The target is a GlcNAc-PI de-N-acetylase from Chloroflexota. The site combines a loop-rich surface of nonpolar and acidic residues with short stretches of helix and neighbouring strands.

Target sequence: MVILAHPDDESFPIGGTLAKVAAEDGEVMRVTATRGEAGIPGLSPDEAGRVRERELRAACDVLGVRQLCILGYRDGTLETVDTNTAADTLANLMRAFRPDVVITFSPDGISGHPDHVTVHRWAMTAFKRAWRAGWAERLYFIAPSEATAQGCGVPPSGEQVGGAVAYVDVGAHLVTKARAMQCHTSQNPPVQGDPAEAAAQLVCHEVFTRIWPADGPALEGDLFGDENADRRLRPEYTQEVLAACCT

Starting minibinder, 65 residues: MADAYRLKSPEDIYKFLKQMVWFYLKDGKGGNFDVAAKHAAALVSGLSEEEVKKIMERIKKELLQ

The predicted pose of the binder on its target:
């Protein structure tokens, strides 16, 4: 389960990992807090949101992401949302989906964007609850950050930890990643033209900070620990939650 | 911090840093290249100041041209 703020937040940093999981018969749920309604100059928020939702759905299709959940919050306003309300929604998604791995932003939102910092807070509140209930097992942050390098990761145990850096080899999925990035046409992706040539500009590893479990398996491999044993989807819960959240 | 040896090659380090600089610039917080470059450089260990300078000069040329 990948919990992020805006369309394109998944394709650029971690699109290769999502494509890899999907190609290995893993199930991915992409959760976005917003449709990125403020992200296209000259369009109304409603028109921008429709364009970027269409782009995100195209990127998900390219990546093999079969489950997209749009929470319907407005771009640039997430700090005003009640954390417990948003965390309840995310915890219910975790109850239904039973993620082996949860991925979200670091505490600093990586870039410091207020929406990224807010989504991190929601996801952490939900993950702590879901982990105690047995609904979620592993937590990663996208990329290293200055906060995680300084030990600002806060696992369900409540201890401050600097998580180990995890590397995912996505070399076989770089063309798919480039195609997904290019689906976000309104965002002027930095990889242009033929997807095979665009893929040559992409790094063959995607980088994460492992937050929970703190002492997990080897740093080279996948995010699941035990060689894909935990990637199975429980369809009956997934369909119920999709009907409730993502009509 | 990402260990430079774990990114497998100097070209992979360059590509990773380029992608992170772009990510900072996209979000507007690193609207200045030098600020974005400083943030991105802090994510990787095992590089000398000279290596970082060379990488960031190359990235600046490619992203701003």
């Amino acid at each position: 389960m990948v919990i992020l703020a805006h369309p394109d937040d998944e394709s650029f940093p971690i699109g290769g990992t999502l494509a890899k999981v999907a190609a290995e018969d893993g199930e991915v749920m992409r959760v976005t807090a917003t449709r990125g309604e403020a992200g296209i100059p000259g369009l109304s928020p409603d028109e921008a949101g429709r364009v970027r939702e269409r782009e995100l759905r195209a990127a998900c299709d390219v990546l093999g992401v079969r489950q997209l959940c749009i929470l319907g919050y407005r771009d640039g306003t997430l700090e005003t949302v009640d954390t417990n309300t948003a965390a309840d929604t995310l915890a219910n998604l975790m109850r239904a989906f039973r993620p082996d791995v949860v991925i979200t932003f670091s505490p600093d939102g990586i870039s410091g964007h207020p929406d990224h910092v807010t989504v991190h807070r929601w996801a952490m509140t939900a993950f702590k609850r879901a982990w105690r209930a047995g609904w979620a097992e592993r937590l990663y942050f996208i990329a290293p950050s200055e906060a995680t390098a300084q030990g600002c990761g806060v696992p369900p145990s409540g201890e401050q930890v600097g998580g180990a850096v995890a590397y995912v080899d996505v070399g076989a999925h770089l063309v798919t990643k480039a195609r997904a990035m290019q689906c976000h046409t309104s965002q002027n992706p930095p990889v242009q033209g033929d997807p095979a040539e665009a893929a040559a500009q992409l790094v063959c590893h995607e980088v994460f900070t492992r937050i929970w479990p703190a002492d997990g398996p080897a740093l080279e491999g996948d995010l699941f620990g035990d060689e894909n044993a935990d990637r199975r989807l429980r369809p009956e819960y997934t369909q119920e939650v999709l009907a409730a959240c993502c009509t | 911090m990402a260990d430079a040896y774990r990114l497998k090659s100097p070209e992979d380090i360059y590509k990773f840093l380029k992608q992170m600089v772009w990510f900072y610039l996209k979000d507007g917080k690193g609207g200045n290249f030098d600020v974005a470059a400083k943030h991105a450089a802090a994510l990787v260990s095992g590089l000398s100041e000279e290596e970082v300078k060379k990488i960031m000069e190359r990235i600046k040329k490619e992203l701003l041209q």

The binder's N-terminal loop lies against strand residues Tyr167 and His205 of the target. Its first helix runs past target Phe12, Pro190, Ile110 and Asp8, and its second helix touches target Pro144. All structures and outcomes here are computed rather than measured, with each change judged by how a structure prediction model rates the interface. Each mutant is made from, and compared with, the baseline, meaning the best design so far.

## Mutant 1: L43V

L43V comes out behind in the prediction. In the binder's second helix, Leu43 rests against target Pro144 and Ser145, whereas the valine version cannot be placed on the target with confidence. The shorter, branched side chain may lack reach or suit the helix less well.

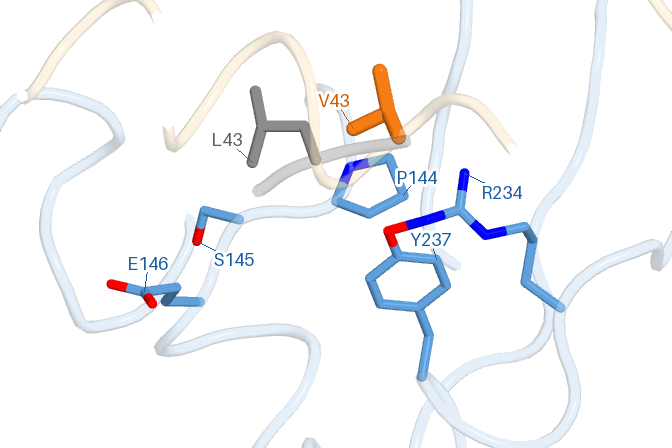
L43V beside target Pro144, Ser145 and Glu146, with the old side chain gray, the new one orange and target residues blue. In every panel, a dashed line is a polar contact in that particular model; the text counts only contacts that most of the models share.

## Mutant 2: L7D+W22S

L7D+W22S is predicted to be damaging. Binder Leu7, in the N-terminal loop, meets target Tyr167, while Trp22 in the first helix covers target Phe12 and Pro190. The mutant has no reliable pose. Both changes remove nonpolar surface, so either could be responsible.

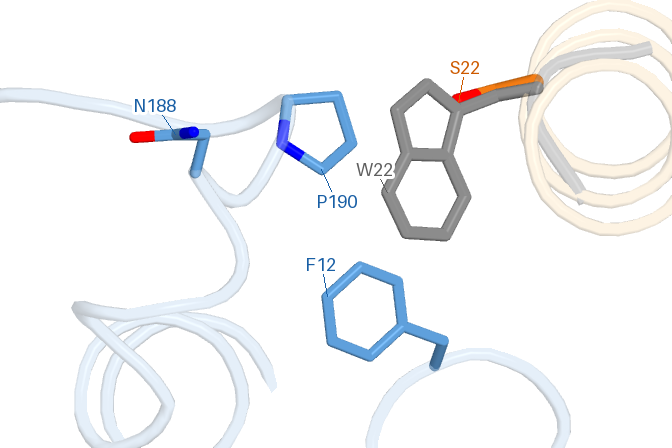
W22S overlaid on the baseline pose, with target Phe12, Asn188 and Pro190.

## Mutant 3: W22M+L43M

The prediction puts W22M+L43M behind the baseline. Methionine keeps both positions nonpolar, yet the binder's placement becomes uncertain. Shape may matter, whether that of Trp22 against target Phe12 and Pro190 or that of Leu43 against target Pro144, but the effects cannot be separated.

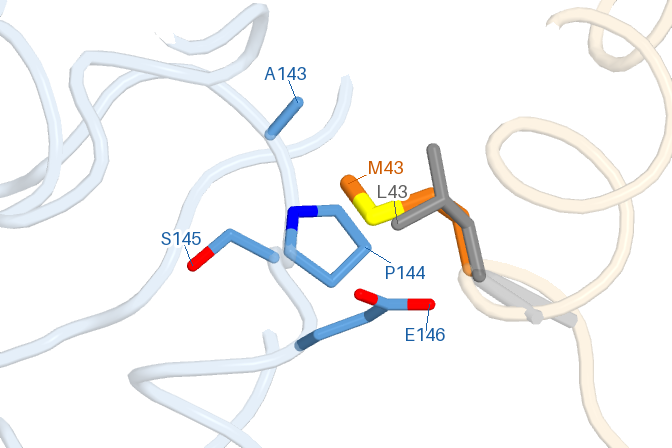
L43M overlaid on the baseline pose, with target Ala143 through Glu146.

## Mutant 4: K8Y

K8Y is predicted to be tolerated, with no advantage, and is not kept. Binder loop residue Lys8 lies against target His205, while the tyrosine leans on target Tyr167 and hydrogen bonds to it. The binder shifts, gaining contact with target Pro144 and Glu146 and losing some with Leu202 and Val203, in what appears to be an even trade.

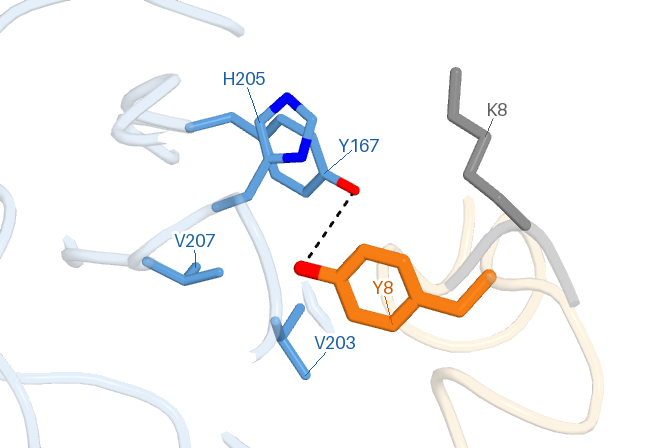
K8Y with target Tyr167, Val203 and His205, the old binder overlaid on the new pose.

## Mutant 5: R6L+F23N

R6L+F23N comes out behind. In the baseline, loop residue Arg6 lies along target Tyr167, and Phe23 in the first helix sits against target Ile110 and His116. The mutant yields no trustworthy arrangement. Swapping an aromatic ring for a small amide plausibly costs packing, though R6L may also contribute.

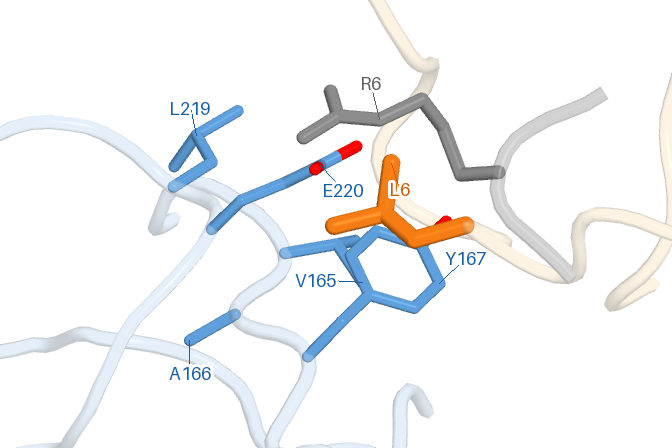
R6L overlaid on the baseline pose, with target Tyr167, Leu219 and Glu220.

## Mutant 6: A2L

A2L comes out level with the baseline and is set aside. Near the binder's N-terminus, Ala2 only grazes the target around Pro144 and Tyr167, and leucine finds no lasting contact. Other contacts come and go, but the larger side chain seems to add nothing itself.

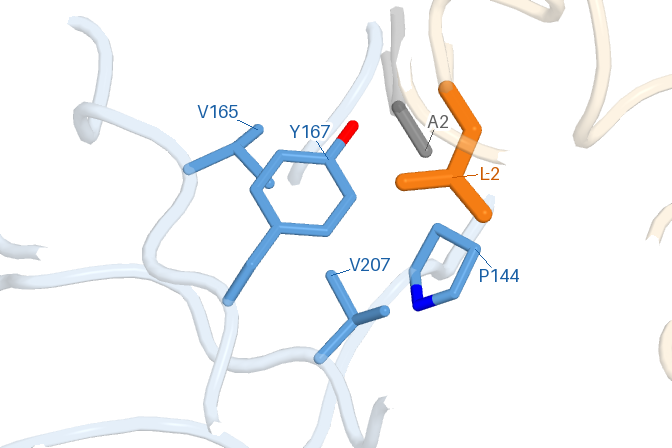
A2L with target Pro144, Val165, Tyr167 and Val207.

## Mutant 7: R6L+D27A

The pair R6L+D27A is predicted to be damaging. It replaces the arginine beside target Tyr167 and trims Asp27, which meets target His116 from the end of the first helix. The resulting pose is too uncertain to interpret, and neither change can be blamed alone.

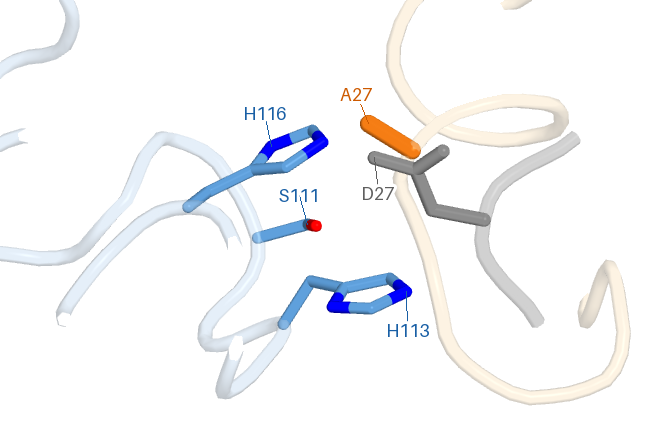
D27A with target Ser111, His113 and His116.

## Mutant 8: A2M+K18E

A2M+K18E falls behind in the prediction. Binder Ala2 is peripheral, and Lys18 in the first helix only brushes target Gln201, so the old contacts do not explain why the mutant lacks a dependable pose. The charge reversal is one possible cause.

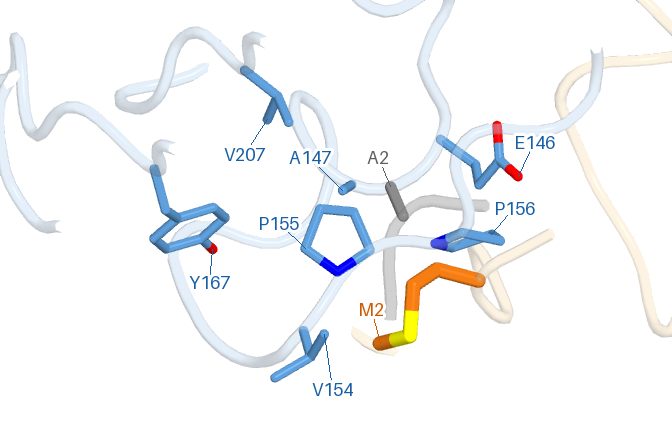
A2M with target residues including Glu146, Pro155, Tyr167 and Val207.

## Mutant 9: R6V

R6V alone comes out behind. With valine replacing the arginine that lies along target Tyr167, the model no longer docks the binder confidently. Valine branches close to the backbone and may restrict the loop while failing to replace arginine's contact.

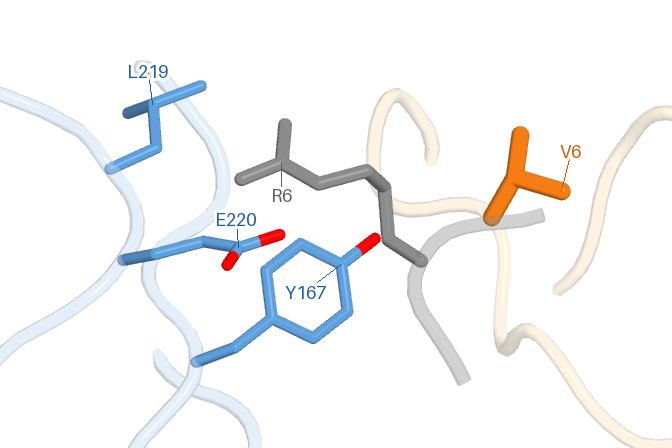
R6V overlaid on the baseline pose, with target Tyr167, Leu219 and Glu220.

## Mutant 10: M1L

M1L is predicted to be tolerated but brings no gain, so the baseline stands. Binder Met1 skims target Pro144 and Val165, and leucine is similarly loose beside target Pro144 and Ala149. New hydrogen bonds from the loop to target Tyr167 and Pro144 may be offset by packing lost at target Leu202 and Val203.

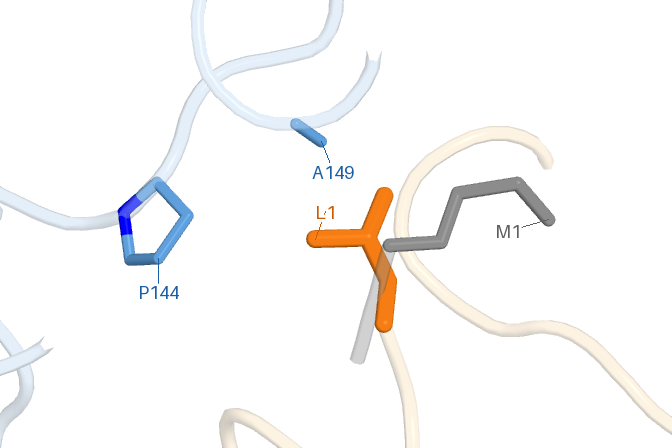
M1L with target Pro144 and Ala149, the old binder overlaid on the new pose.

## Mutant 11: R6H

R6H is predicted to be damaging. Histidine could in principle stack on target Tyr167 in place of arginine, but no well-defined complex emerges. A polar ring appears to be no remedy for whatever valine lacks at this loop position.

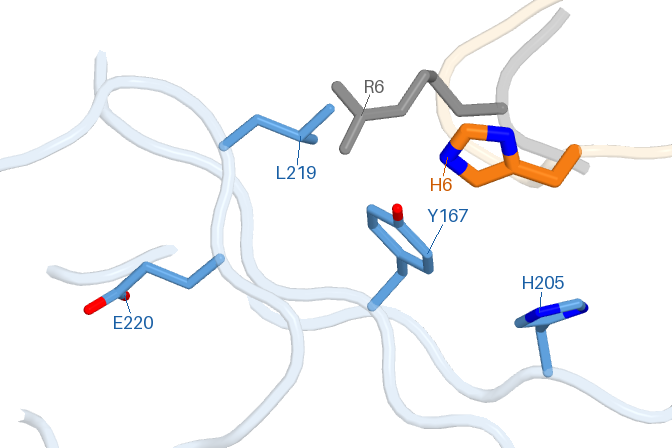
R6H with target Tyr167, His205, Leu219 and Glu220.

## Mutant 12: K26Y+D27T

K26Y+D27T comes out behind the baseline. At the end of the first helix, binder Lys26 forms a salt bridge with target Asp8, and Asp27 touches target His116. With both replaced, the pose is unreliable. Losing the positive charge is a plausible reason, although this mutant does not isolate it.

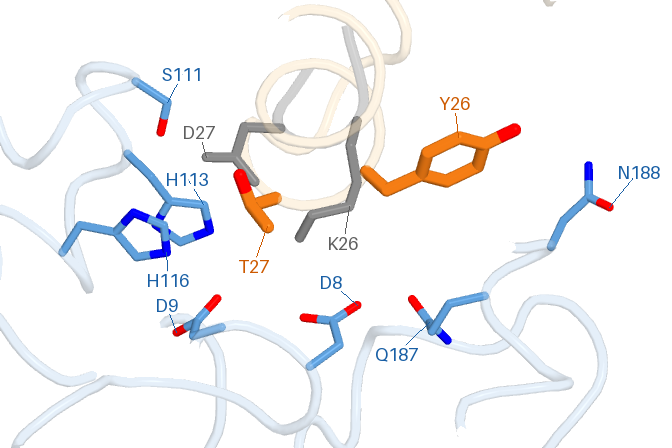
K26Y+D27T with target Asp8, Asp9, Ser111, His113 and His116.

## Mutant 13: Q19M

Q19M comes out ahead in the prediction and becomes the baseline. In the middle of the first helix, Gln19 hydrogen bonds to the backbone of target Phe12. Methionine gives up that bond and nestles among target Phe12, Met181 and Pro190, nonpolar surroundings that probably suit it better than an amide.

Elsewhere, binder Ala4 and Tyr5 gain hydrogen bonds to target Tyr167 and Pro144, respectively. Binder Leu7 takes over from Asp12 and Lys15 against target Val203, while binder Phe16 leaves target Val207.

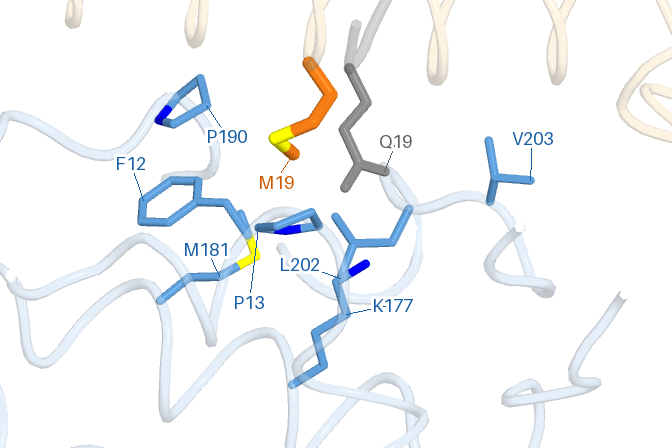
Q19M with target Phe12, Met181, Pro190 and Leu202.

## Mutant 14: R6G+D12E

R6G+D12E is predicted to be strongly advantageous, and both changes join Q19M in the baseline. Before the change, Arg6 rests on target Tyr167 and forms a salt bridge with target Glu220, whereas glycine only grazes Tyr167 and His205. In the first helix, Asp12 scarcely reaches target Val203, while the longer glutamate meets target Cys246.

Further along, binder Met19 gains target Val191, Trp22 hydrogen bonds to the backbone of target Gln187, and Lys26 pairs with target Asp9, though some other contacts are lost. Glycine may give the loop a freedom that the other residues tried there lack, letting the helix seat better. D12E could also account for the gain.

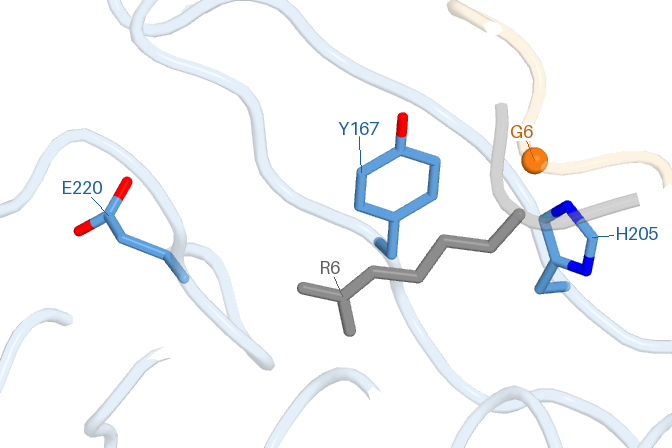
R6G with target Tyr167, His205 and Glu220.

## Mutant 15: G6Q

G6Q comes out far behind, so glycine stays. Glutamine restores packing against target Tyr167, but the binder shifts. Despite new contacts elsewhere, binder Ala4, Leu7 and Met19 lose target Pro144, Val203 and Val191, respectively. This supports the idea that smallness or flexibility at position 6 matters more than touching Tyr167.

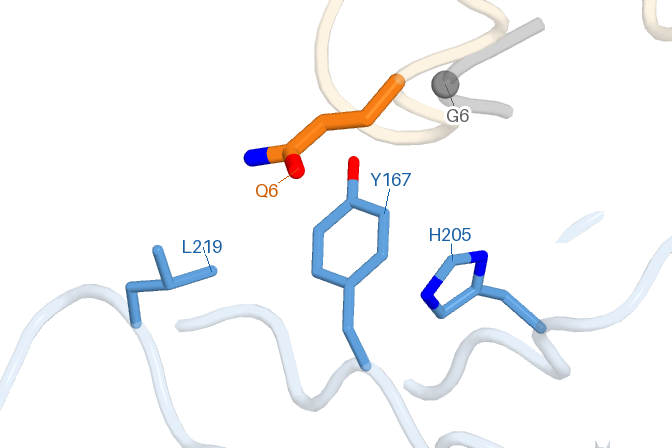
G6Q with target Tyr167, His205 and Leu219.

## Mutant 16: G28F

G28F is predicted to be advantageous and is carried forward. Gly28, in the loop after the first helix, has no consistent contact with the target. Phenylalanine reaches target Ser111 and His113, and binder Phe23 picks up target His116. The ring probably helps by extending the interface along this target loop.

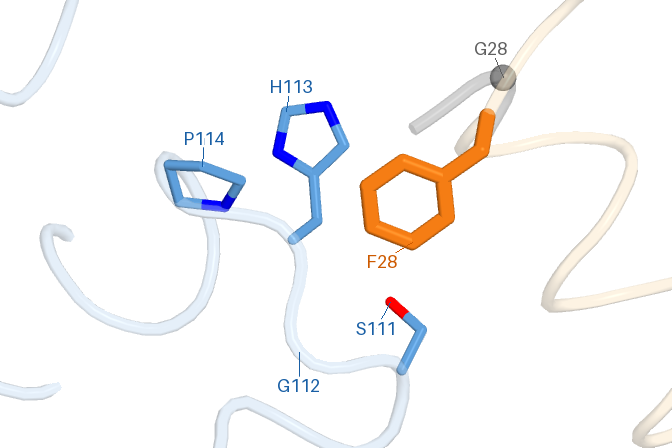
G28F with target Ser111, Gly112, His113 and Pro114.

## Mutant 17: F23I+S48T

The prediction places F23I+S48T far behind the baseline. Binder Phe23 is surrounded by target Asp9, Phe12, Pro13, Ile110, Ser111 and His116, and isoleucine holds none of them steadily. The pose moves, with binder Met19 losing target Val191 and Leu202, and Trp22 its hydrogen bond to target Gln187. Loop position 48 makes no stable target contact as either serine or threonine, so F23I is the likelier cause, though it is not tested alone.

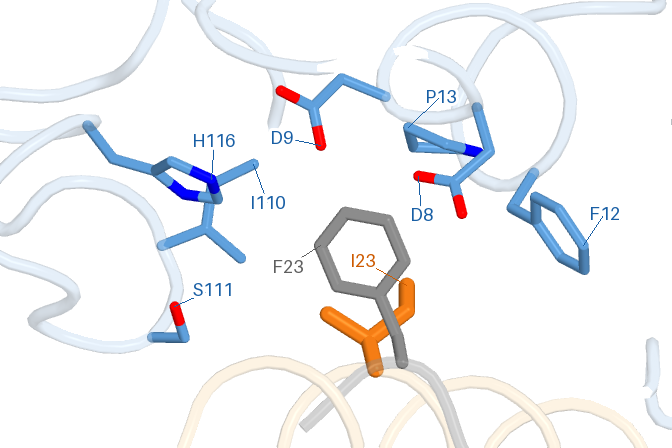
F23I with target Asp9, Phe12, Pro13, Ile110, Ser111 and His116.

## What the predictions favor

The best design carries R6G+D12E+Q19M+G28F. It comes out far ahead of the start and has a confidently predicted interface.

Final sequence: MADAYGLKSPEEIYKFLKMMVWFYLKDFKGGNFDVAAKHAAALVSGLSEEEVKKIMERIKKELLQ

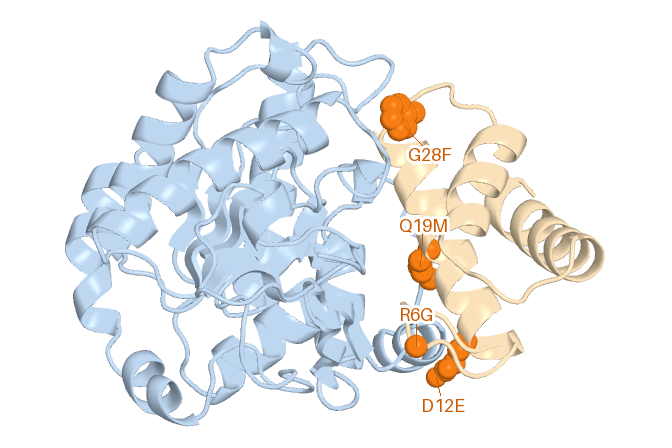
The final complex, with the target pale blue, the binder pale orange and the side chains changed by R6G+D12E+Q19M+G28F as orange spheres.

The predictions favor a nonpolar core on the binder's first helix. Position 19 suits a flexible methionine among target Phe12, Pro190, Val191 and Leu202. Aromatic rings appear preferred at positions 22 and 23, with Trp22 along target Asn188 to Pro190 and Phe23 between target Phe12, Ile110 and His116, although the evidence for both comes from paired changes.

Beside that core, the modelled interface uses a positive charge at position 26 against target Asp8 and Asp9, and benefits from phenylalanine at 28 against target Ser111 and His113. Binder Asp27 hydrogen bonds to target Ser111 but sits near the like charge of target Asp9, and its own value is unresolved.

In the N-terminal loop, binder Ala4 and Tyr5 make backbone hydrogen bonds to target Tyr167 and His205, and nonpolar Leu7 covers target Val203. Glycine is favored at position 6, accompanied by glutamate at 12, whose separate contribution is unknown.

The predictions argue against valine, histidine or glutamine at position 6 and valine at 43, and less directly against replacing Trp22, Phe23 or Lys26. The single changes tried at positions 1, 2 and 8 are tolerated but offer no predicted advantage.